# Reshaping a nanobody against a Rhodococcus iron-sulfur protein

The surface covered by this nanobody was a patch of beta strands, rimmed by loops and short helical segments, on a 2Fe-2S iron-sulfur cluster-binding protein from Rhodococcus. It combined hydrophobic side chains, exposed backbone and a partly acidic rim.

Target sequence: MTIINYMAQDGSNHSVRLSDGESLMRGALRAGVPGMVAECGGDLTCGTCHVYISEDWLDRAGTRTGDEEELLDLMEDVRNVSRLACQITVRDDMEGLTVVVANNE

Starting nanobody: QVQLQESGGGLVQAGGSLRLSCAASGRTDSILIMGWFRQAPGTEREFVAAIYKAVGVTYYADSVKGRFTISIDKAKNTVYLQMNSLKPEDTAVYYCAALEKGNINGDWDYWGQGTQVTVSS

Modelled complex:
Amino acid sequence: MTIINYMAQDGSNHSVRLSDGESLMRGALRAGVPGMVAECGGDLTCGTCHVYISEDWLDRAGTRTGDEEELLDLMEDVRNVSRLACQITVRDDMEGLTVVVANNE
Amino acid sequence: QVQLQESGGGLVQAGGSLRLSCAASGRTDSILIMGWFRQAPGTEREFVAAIYKAVGVTYYADSVKGRFTISIDKAKNTVYLQMNSLKPEDTAVYYCAALEKGNINGDWDYWGQGTQVTVSS
């Protein structure tokens, strides 16, 4: 069980406890985090689980897959810290990781 | 520990502009996000704007989009709120807030004491 923080665009911060193997997208959906739309449910056919990860995790949260990077390249407001939350599976060393929920609506 | 100090509040006529500043001191390298909230008498505190410090991504409440701009001077650990086209409805105490990396409590970690903005018609 690992605590992940989600900063929503309405300024609310949501600390959510995730189970092993759960994606950051699933944790946010379960907790009702505003702005985690996840229209495709993690199938990489939409970009509505876009988040910005904390910069100290840029090289530690896994790397974008080619499909993830291609989808991000079609989106607006993408930064080097942009990820699709469905592609990040929680790990124990991620305790206290903060992701900022992008404008997904 | 982080301390936040707001400045720049005051009285301005409707249609005017003000620039608020919030200087952060202490363990500022631990700060992930800085932002502004405001509270008018008899209302709940409301979100105004925030900026992801490291990359400059910004967020705005709908009520201020297009009129307010948040920015940061990272060298000074100071965030600014440029408020243009001010309306009487913008009258409030404005609070600076900061969120640290690794927060587990679900709230913003640090708050300033507030600076009064009054917009006269």
């Amino acid at each position: 069980m690992t605590i992940i923080n989600y900063m929503a665009q309405d300024g609310s911060n949501h600390s959510v406890r995730l189970s092993d193997g759960e994606s950051l997208m699933r944790g946010a959906l379960r907790a009702g985090v505003p702005g985690m739309v996840a229209e495709c449910g993690g199938d990489l056919t939409c970009g509505t689980c876009h988040v910005y990860i904390s910069e100290d995790w840029l090289d530690r949260a896994g790397t974008r897959t080619g499909d993830e990077e291609e989808l991000l390249d079609l989106m607006e407001d993408v930064r080097n810290v942009s990820r699709l939350a469905c592609q990040i599976t929680v790990r124990d060393d991620m305790e206290g990781l903060t992701v900022v929920v992008a404008n997904n609506e | 520990q982080v301390q936040l100090q707001e400045s720049g509040g005051g009285l301005v006529q409707a249609g005017g502009s003000l620039r608020l500043s919030c200087a952060a001191s202490g363990r500022t390298d631990s700060i992930l996000i800085m932002g502004w909230f405001r509270q008018a008498p008899g209302t709940e505190r409301e979100f105004v704007a925030a900026i992801y410090k490291a990359v400059g991504v910004t967020y705005y409440a709908d009520s201020v989009k297009g009129r307010f701009t948040i920015s940061i001077d990272k060298a000074k650990n100071t965030v600014y709120l440029q408020m243009n086209s001010l309306k009487p409805e913008d009258t409030a105490v404005y609070y600076c807030a900061a969120l640290e990396k690794g927060n587990i409590n679900g709230d913003w970690d640090y708050w300033g004491q507030g600076t009064q903005v009054t917009v006269s018609s």

Nothing was measured in a laboratory: every structure and outcome was a computed prediction. Each step mutated the template, meaning the best design so far. Numbering runs sequentially along each chain and follows no antibody scheme. Residues belong to the binder unless marked as the target's.

## CDR3 and its neighbours at the strands and acidic rim

Step 1 introduced V55H+K101A+W108Y. V55 had rested on target V81, K101 had formed a salt bridge with target E55, and W108 had covered target M7 while hydrogen-bonding to the backbone of target G11. The change was predicted to reduce affinity sharply. The binder adopted a different pose, in which H55 only grazed the target, A101 had no lasting partner, and Y108 kept the hydrogen bond but left target M7. Lost hydrophobic packing may have unsettled the original pose.

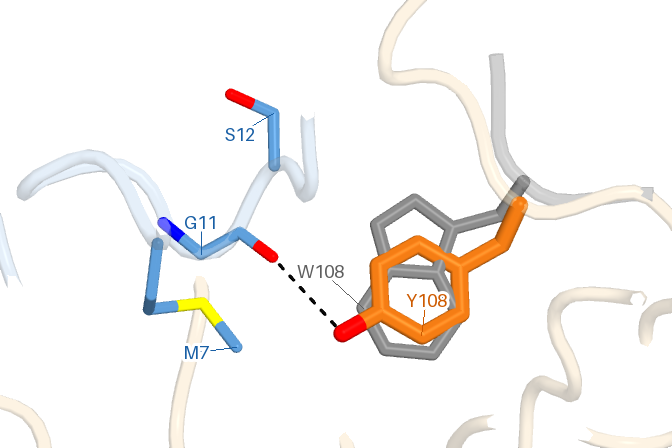
W108Y near target M7 and G11, with the old binder laid onto the new pose, the old side chain gray, the new one orange and target residues blue. Here and below, any dashes link polar atoms that lie close in one sampled model; the text goes by what most predictions agree on, which may be fewer bonds.

Step 2 made G102Y+I104T in CDR3. G102 had skimmed target N5, G96 and T98, and I104 had leaned on target I3. In this variant, predicted binding was stronger, and it became the template. Y102 hydrogen-bonded to target W57 and lay against target G96 and L97, while T104 made no persistent contact. K101 now paired with target D56 and bonded backbone to backbone with target T98. The added ring and backbone pairing probably outweighed the losses, which included the hydrogen bonds from binder Y52 to target E55.

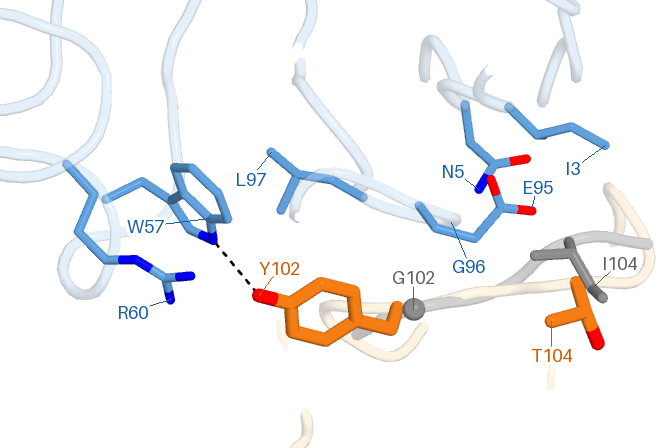
G102Y+I104T beside target I3, W57, G96 and L97.

Step 3 tried I33G+A54P+K101M. I33 in CDR1 had touched target M7 and V100, A54 had met target E55, and K101 had paired with target D56. Binding was computed to be far weaker than the template's. P54 kept its contact and M101 traded the salt bridge for packing, but G33 no longer held the target. Removing that side chain plausibly left a gap over the hydrophobic patch.

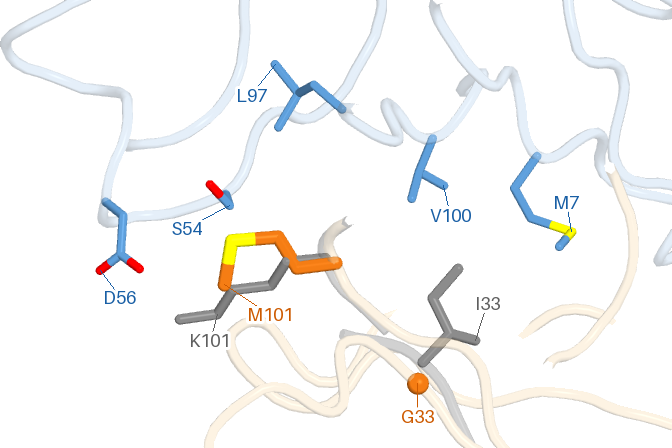
K101M and I33G with target M7, S54, D56 and V100.

Step 4 combined L99N+K101A+G106H. L99 had contacted target M7 and N13, K101 had bridged to target D56, and G106 had brushed target N5, N13 and S15. This was a strongly affinity-reducing change in the prediction. H106 gained a hydrogen bond to target S15, but A101 lost the salt bridge and N99 touched only target M7. A polar amide may have been a poor partner for that methionine.

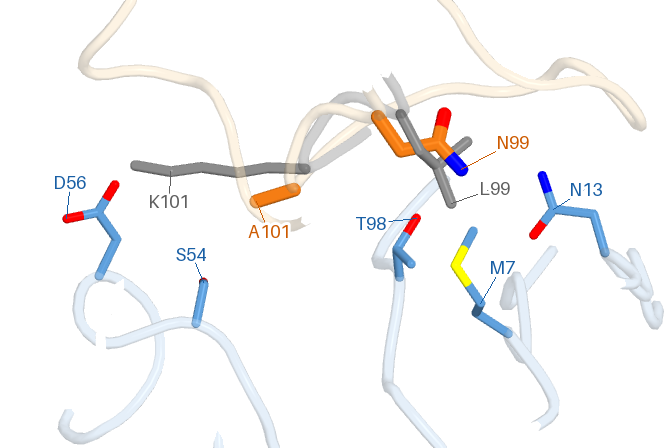
K101A and L99N with target M7, N13, D56 and T98.

## The CDR2 contacts and the hydrophobic centre

Step 5 applied Y52I+V55L+Y59H to CDR2. Binder Y52 had sat against target Y52, V81 and V100 and bonded to the backbone of target I53. V55 had met target R79 and V81, while Y59 had touched target Q9 and V100 and bonded to the backbone of target V101. The modelled association was weaker than in the template. I52 and L55 still made hydrophobic contacts, but H59 engaged only target Q9. Both tyrosines' hydrogen bonds to the backbone were gone, and histidine's shorter reach may have contributed to the decline.

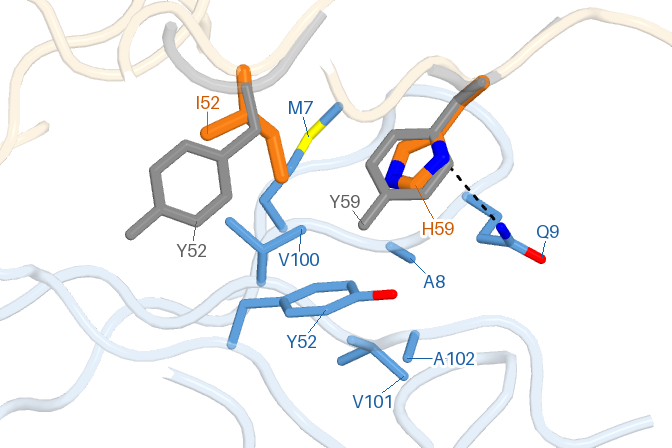
Y59H and Y52I near target Q9, Y52, V100 and V101.

Step 6 made L99F+G106S, where L99 had lain on target M7 and N13 and G106 had made only glancing contacts. Predicted binding was on par with that of the template, which was retained. F99 kept both partners and reached target T98, while S106 merely grazed target N13. Position 99 apparently had room for a larger hydrophobic group.

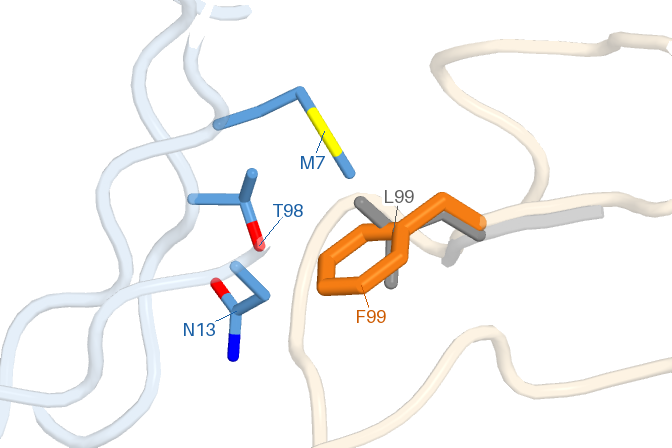
L99F with target M7, N13 and T98.

Step 7 introduced A50T+Y52N+V55I. A50 had just reached target M7, binder Y52 had covered target Y52, V81 and V100, and V55 had touched target R79 and V81. The change was expected to lower affinity greatly. No reliable complex emerged, so contacts could not explain the result. Crowding at 50 or lost hydrophobic surface at 52 were possible causes.

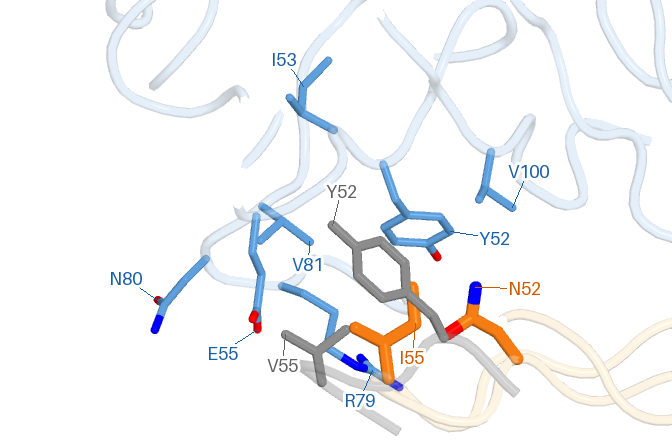
V55I and Y52N with target Y52, R79, V81 and V100.

Step 8 paired A50V+V57D. A50 had sat at the edge of target M7, and V57 against target Y52 and R79. In this variant, predicted binding was much weaker. The binder's placement was again uncertain. Burying aspartate against an aromatic ring could have been costly despite the nearby arginine, as could a branched side chain at 50.

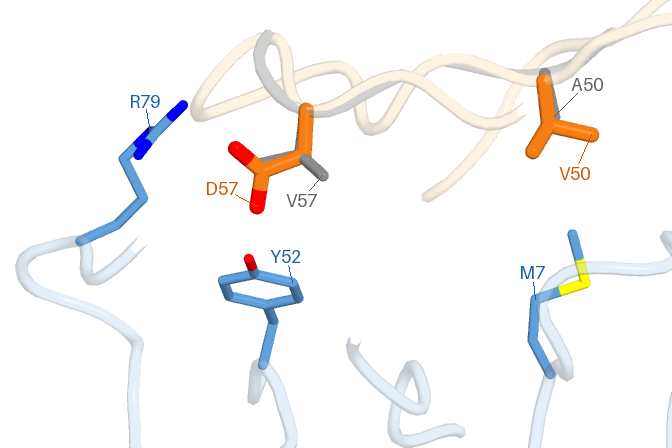
V57D and A50V near target M7, Y52 and R79, with the variant laid onto the earlier design's pose.

Step 9 tested Y59F+N103Y+W108R. Y59 had bonded to the backbone of target V101, the N103 backbone to target N5 and G96, and W108 to target G11 while covering target M7. Computed binding fell far below the template's. Without a trustworthy pose, only chemistry offered a guess: phenylalanine lacked the bonding hydroxyl, and arginine replaced a broad ring with a charge.

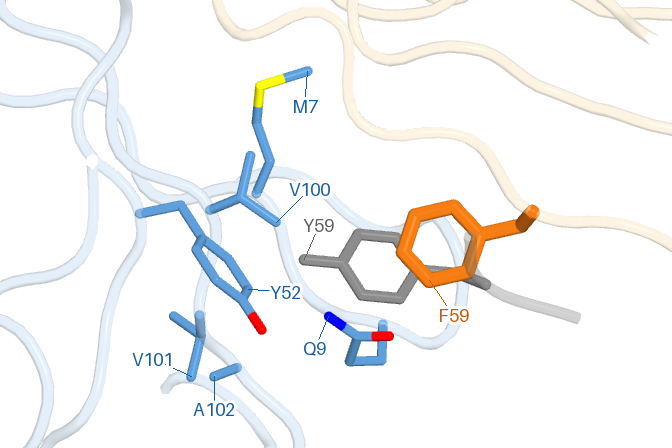
Y59F with target Q9, V100 and V101.

## The target's exposed backbone and nearby side chains

Step 10 made Y52L+G106D. Binder Y52 had touched target Y52, I53, V81 and V100, whereas G106 had hardly engaged target N5, N13 and S15. The change was predicted to enhance affinity and was carried forward. L52 touched only target Y52, but D106 hydrogen-bonded to both the side chain and backbone of target S15, and the N105 backbone gained bonds to target N13 and S15. This polar network probably more than compensated for the smaller footprint at 52.

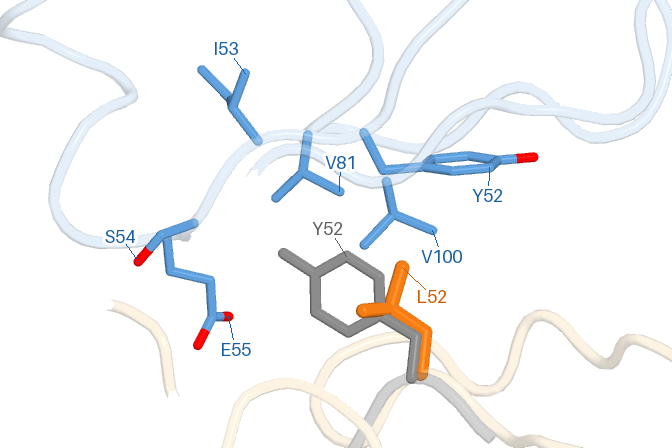
Y52L near target Y52, I53, V81 and V100.

Step 11 tried A54S+Y102G+N105T. A54 had touched target E55, Y102 had engaged target W57, G96 and L97, and the N105 backbone had bonded to target N13 and S15. The predicted hold on the target was weaker than in the template. Binder S54 kept its contact, T105 bonded only to target S15, and G102 made little contact. E100 and K101 also lost backbone bonds to target T98, suggesting that the tyrosine had helped seat the loop.

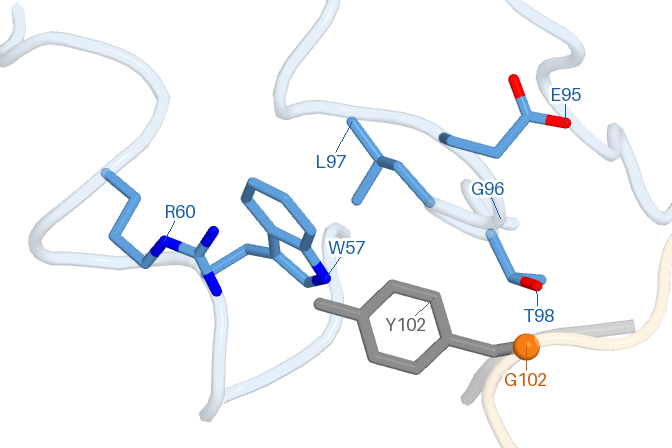
Y102G with target W57, G96, L97 and T98.

Step 12 applied I33R+L99M+W108Y to residues that had all touched target M7. Binding was modelled as far weaker than the template's. No dependable pose was available to show why, although forcing arginine into this hydrophobic cluster while shrinking its tryptophan was a plausible cause.

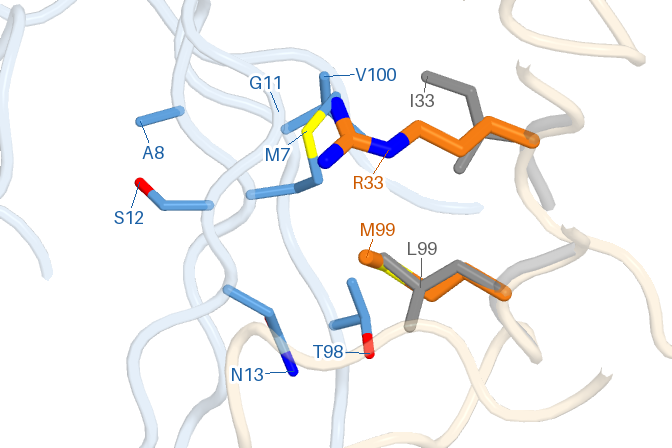
L99M and I33R around target M7, N13, T98 and V100, with the variant laid onto the earlier design's pose.

## The acidic rim and adjoining loops

Step 13 combined K101E+Y102G. K101 had engaged target D56 and T98, and Y102 had contacted target W57, G96 and L97. The prediction marked this as an affinity-reducing change. E101 hydrogen-bonded to the backbone of target T98, but the salt bridge and backbone pairing disappeared, and G102 only skimmed the surface. From this step alone, either the charge reversal or the missing ring could have been responsible.

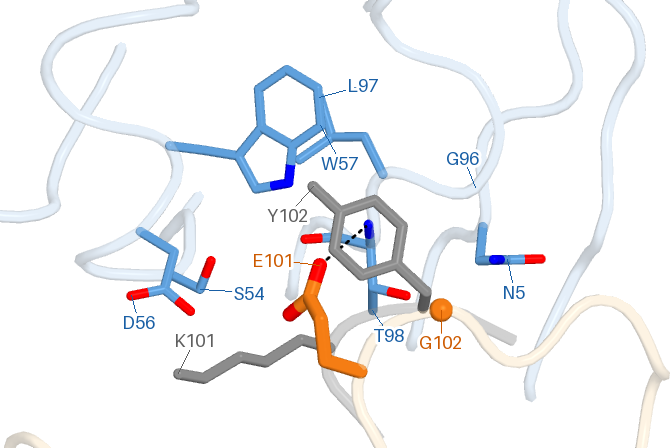
K101E+Y102G with target D56, W57, G96 and T98.

Step 14 made V57I+K101E+N105S. V57 had rested on target Y52 and R79, K101 had engaged target D56 and T98, and the N105 backbone had bonded to target N13 and S15. Predicted binding was stronger in this variant, which became the template. I57 additionally reached target D77, perhaps improving the fit, and S105 preserved the backbone bonds. E101 lay against target S54 and kept the pairing with target T98, despite sitting near the like charge of target D56. The salt bridge thus seemed dispensable, pointing to Y102G as the likelier problem in step 13.

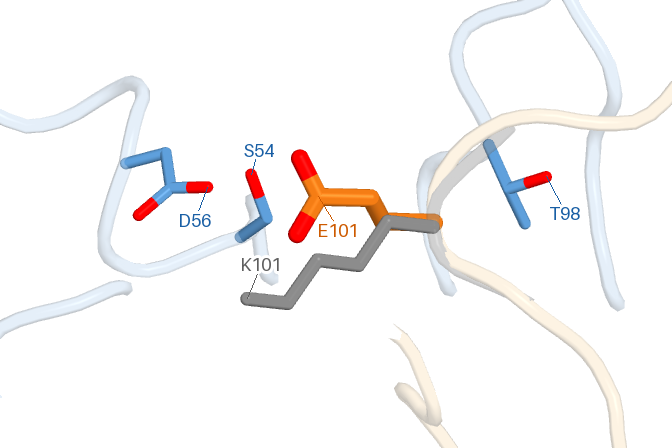
K101E beside target S54, D56 and T98.

Step 15 introduced I33V+A54S+D109S. I33 had touched target M7, A54 had touched target E55, and D109 had lacked a regular partner. Computed binding was stronger than the template's, and all three mutations were kept. The new residues had the same contacts as the old, while Y59 gained target M7 and S105 lost its bond to target N13. These shifts did not clearly explain the gain.

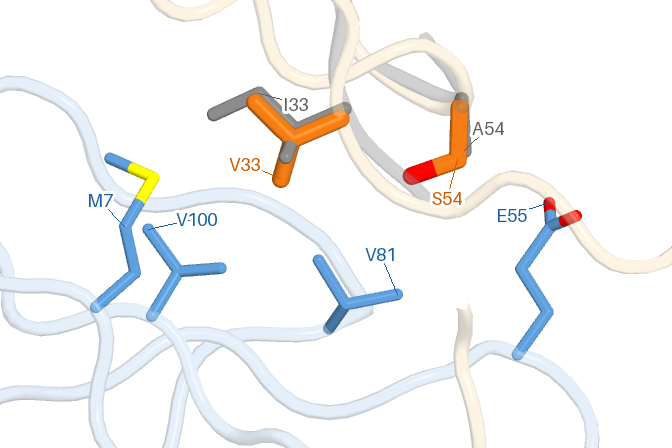
I33V and A54S with target M7, E55 and V100.

Step 16 tried L32K+S54R. L32 had nestled against target S54, T98 and V100, and binder S54 against target E55. The change was predicted to reduce affinity severely. R54 did form a salt bridge with target E55, and K32 bonded to the backbone of target I53 and T98. However, V55 left target V81, and E101 lost its packing against target S54 and D56. The long, charged side chains may have made their bonds at their neighbours' expense.

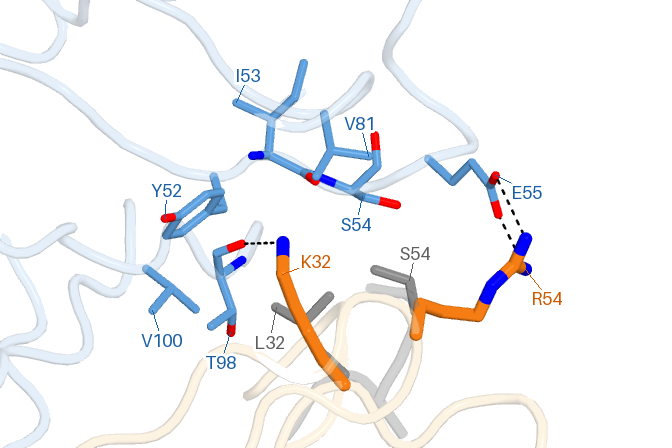
L32K+S54R near target I53, S54, E55, T98 and V100.

Step 17 combined L52Y+L99I+Y102G. L52 had met target Y52, L99 had covered target M7 and T98, and Y102 had engaged target W57, G96 and L97. The modelled association was much weaker than in the template. Binder Y52 bonded to the backbone of target I53 and S54, and G102 to that of target G96, but I99 and E100 lost contacts with target T98. Removing the ring at 102 probably hurt again, possibly compounded by the other mutations.

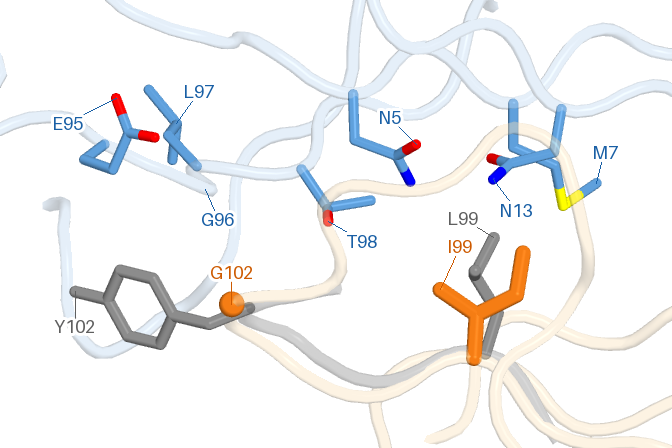
Y102G and L99I with target M7, G96, L97 and T98.

## The whole interface

The best design was the template from step 15, predicted to bind far better than the start and modelled with a confident interface. It carried I33V+Y52L+A54S+V57I+K101E+G102Y+I104T+N105S+G106D+D109S.

Final nanobody: QVQLQESGGGLVQAGGSLRLSCAASGRTDSILVMGWFRQAPGTEREFVAAILKSVGITYYADSVKGRFTISIDKAKNTVYLQMNSLKPEDTAVYYCAALEEYNTSDDWSYWGQGTQVTVSS

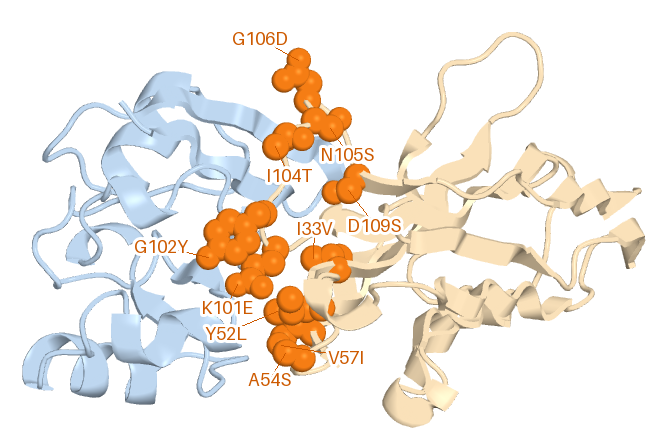
The final complex, with the target pale blue, the binder pale orange and side chains that differ from the start as orange spheres.

Because mutations always came in groups, preferences at single positions remained inferences. The predictions favored hydrophobic cover for target M7, supplied by valine or isoleucine at 33, leucine or phenylalanine at 99, and tryptophan at 108. They also favored leucine at 32, aliphatic residues at 52, 55 and 57 around target Y52, R79 and V81, and a tyrosine at 59 reaching the backbone of target V101.

In CDR3, they favored tyrosine at 102 against target W57, G96 and L97, backbone pairing from 101 to target T98 with either lysine or glutamate, and aspartate at 106 for target S15. They disfavored combinations that put glycine at 33 or 102, enlarged A50, replaced Y59 or W108, or brought polar or charged groups into the hydrophobic contacts, even when new hydrogen bonds or a salt bridge came with them.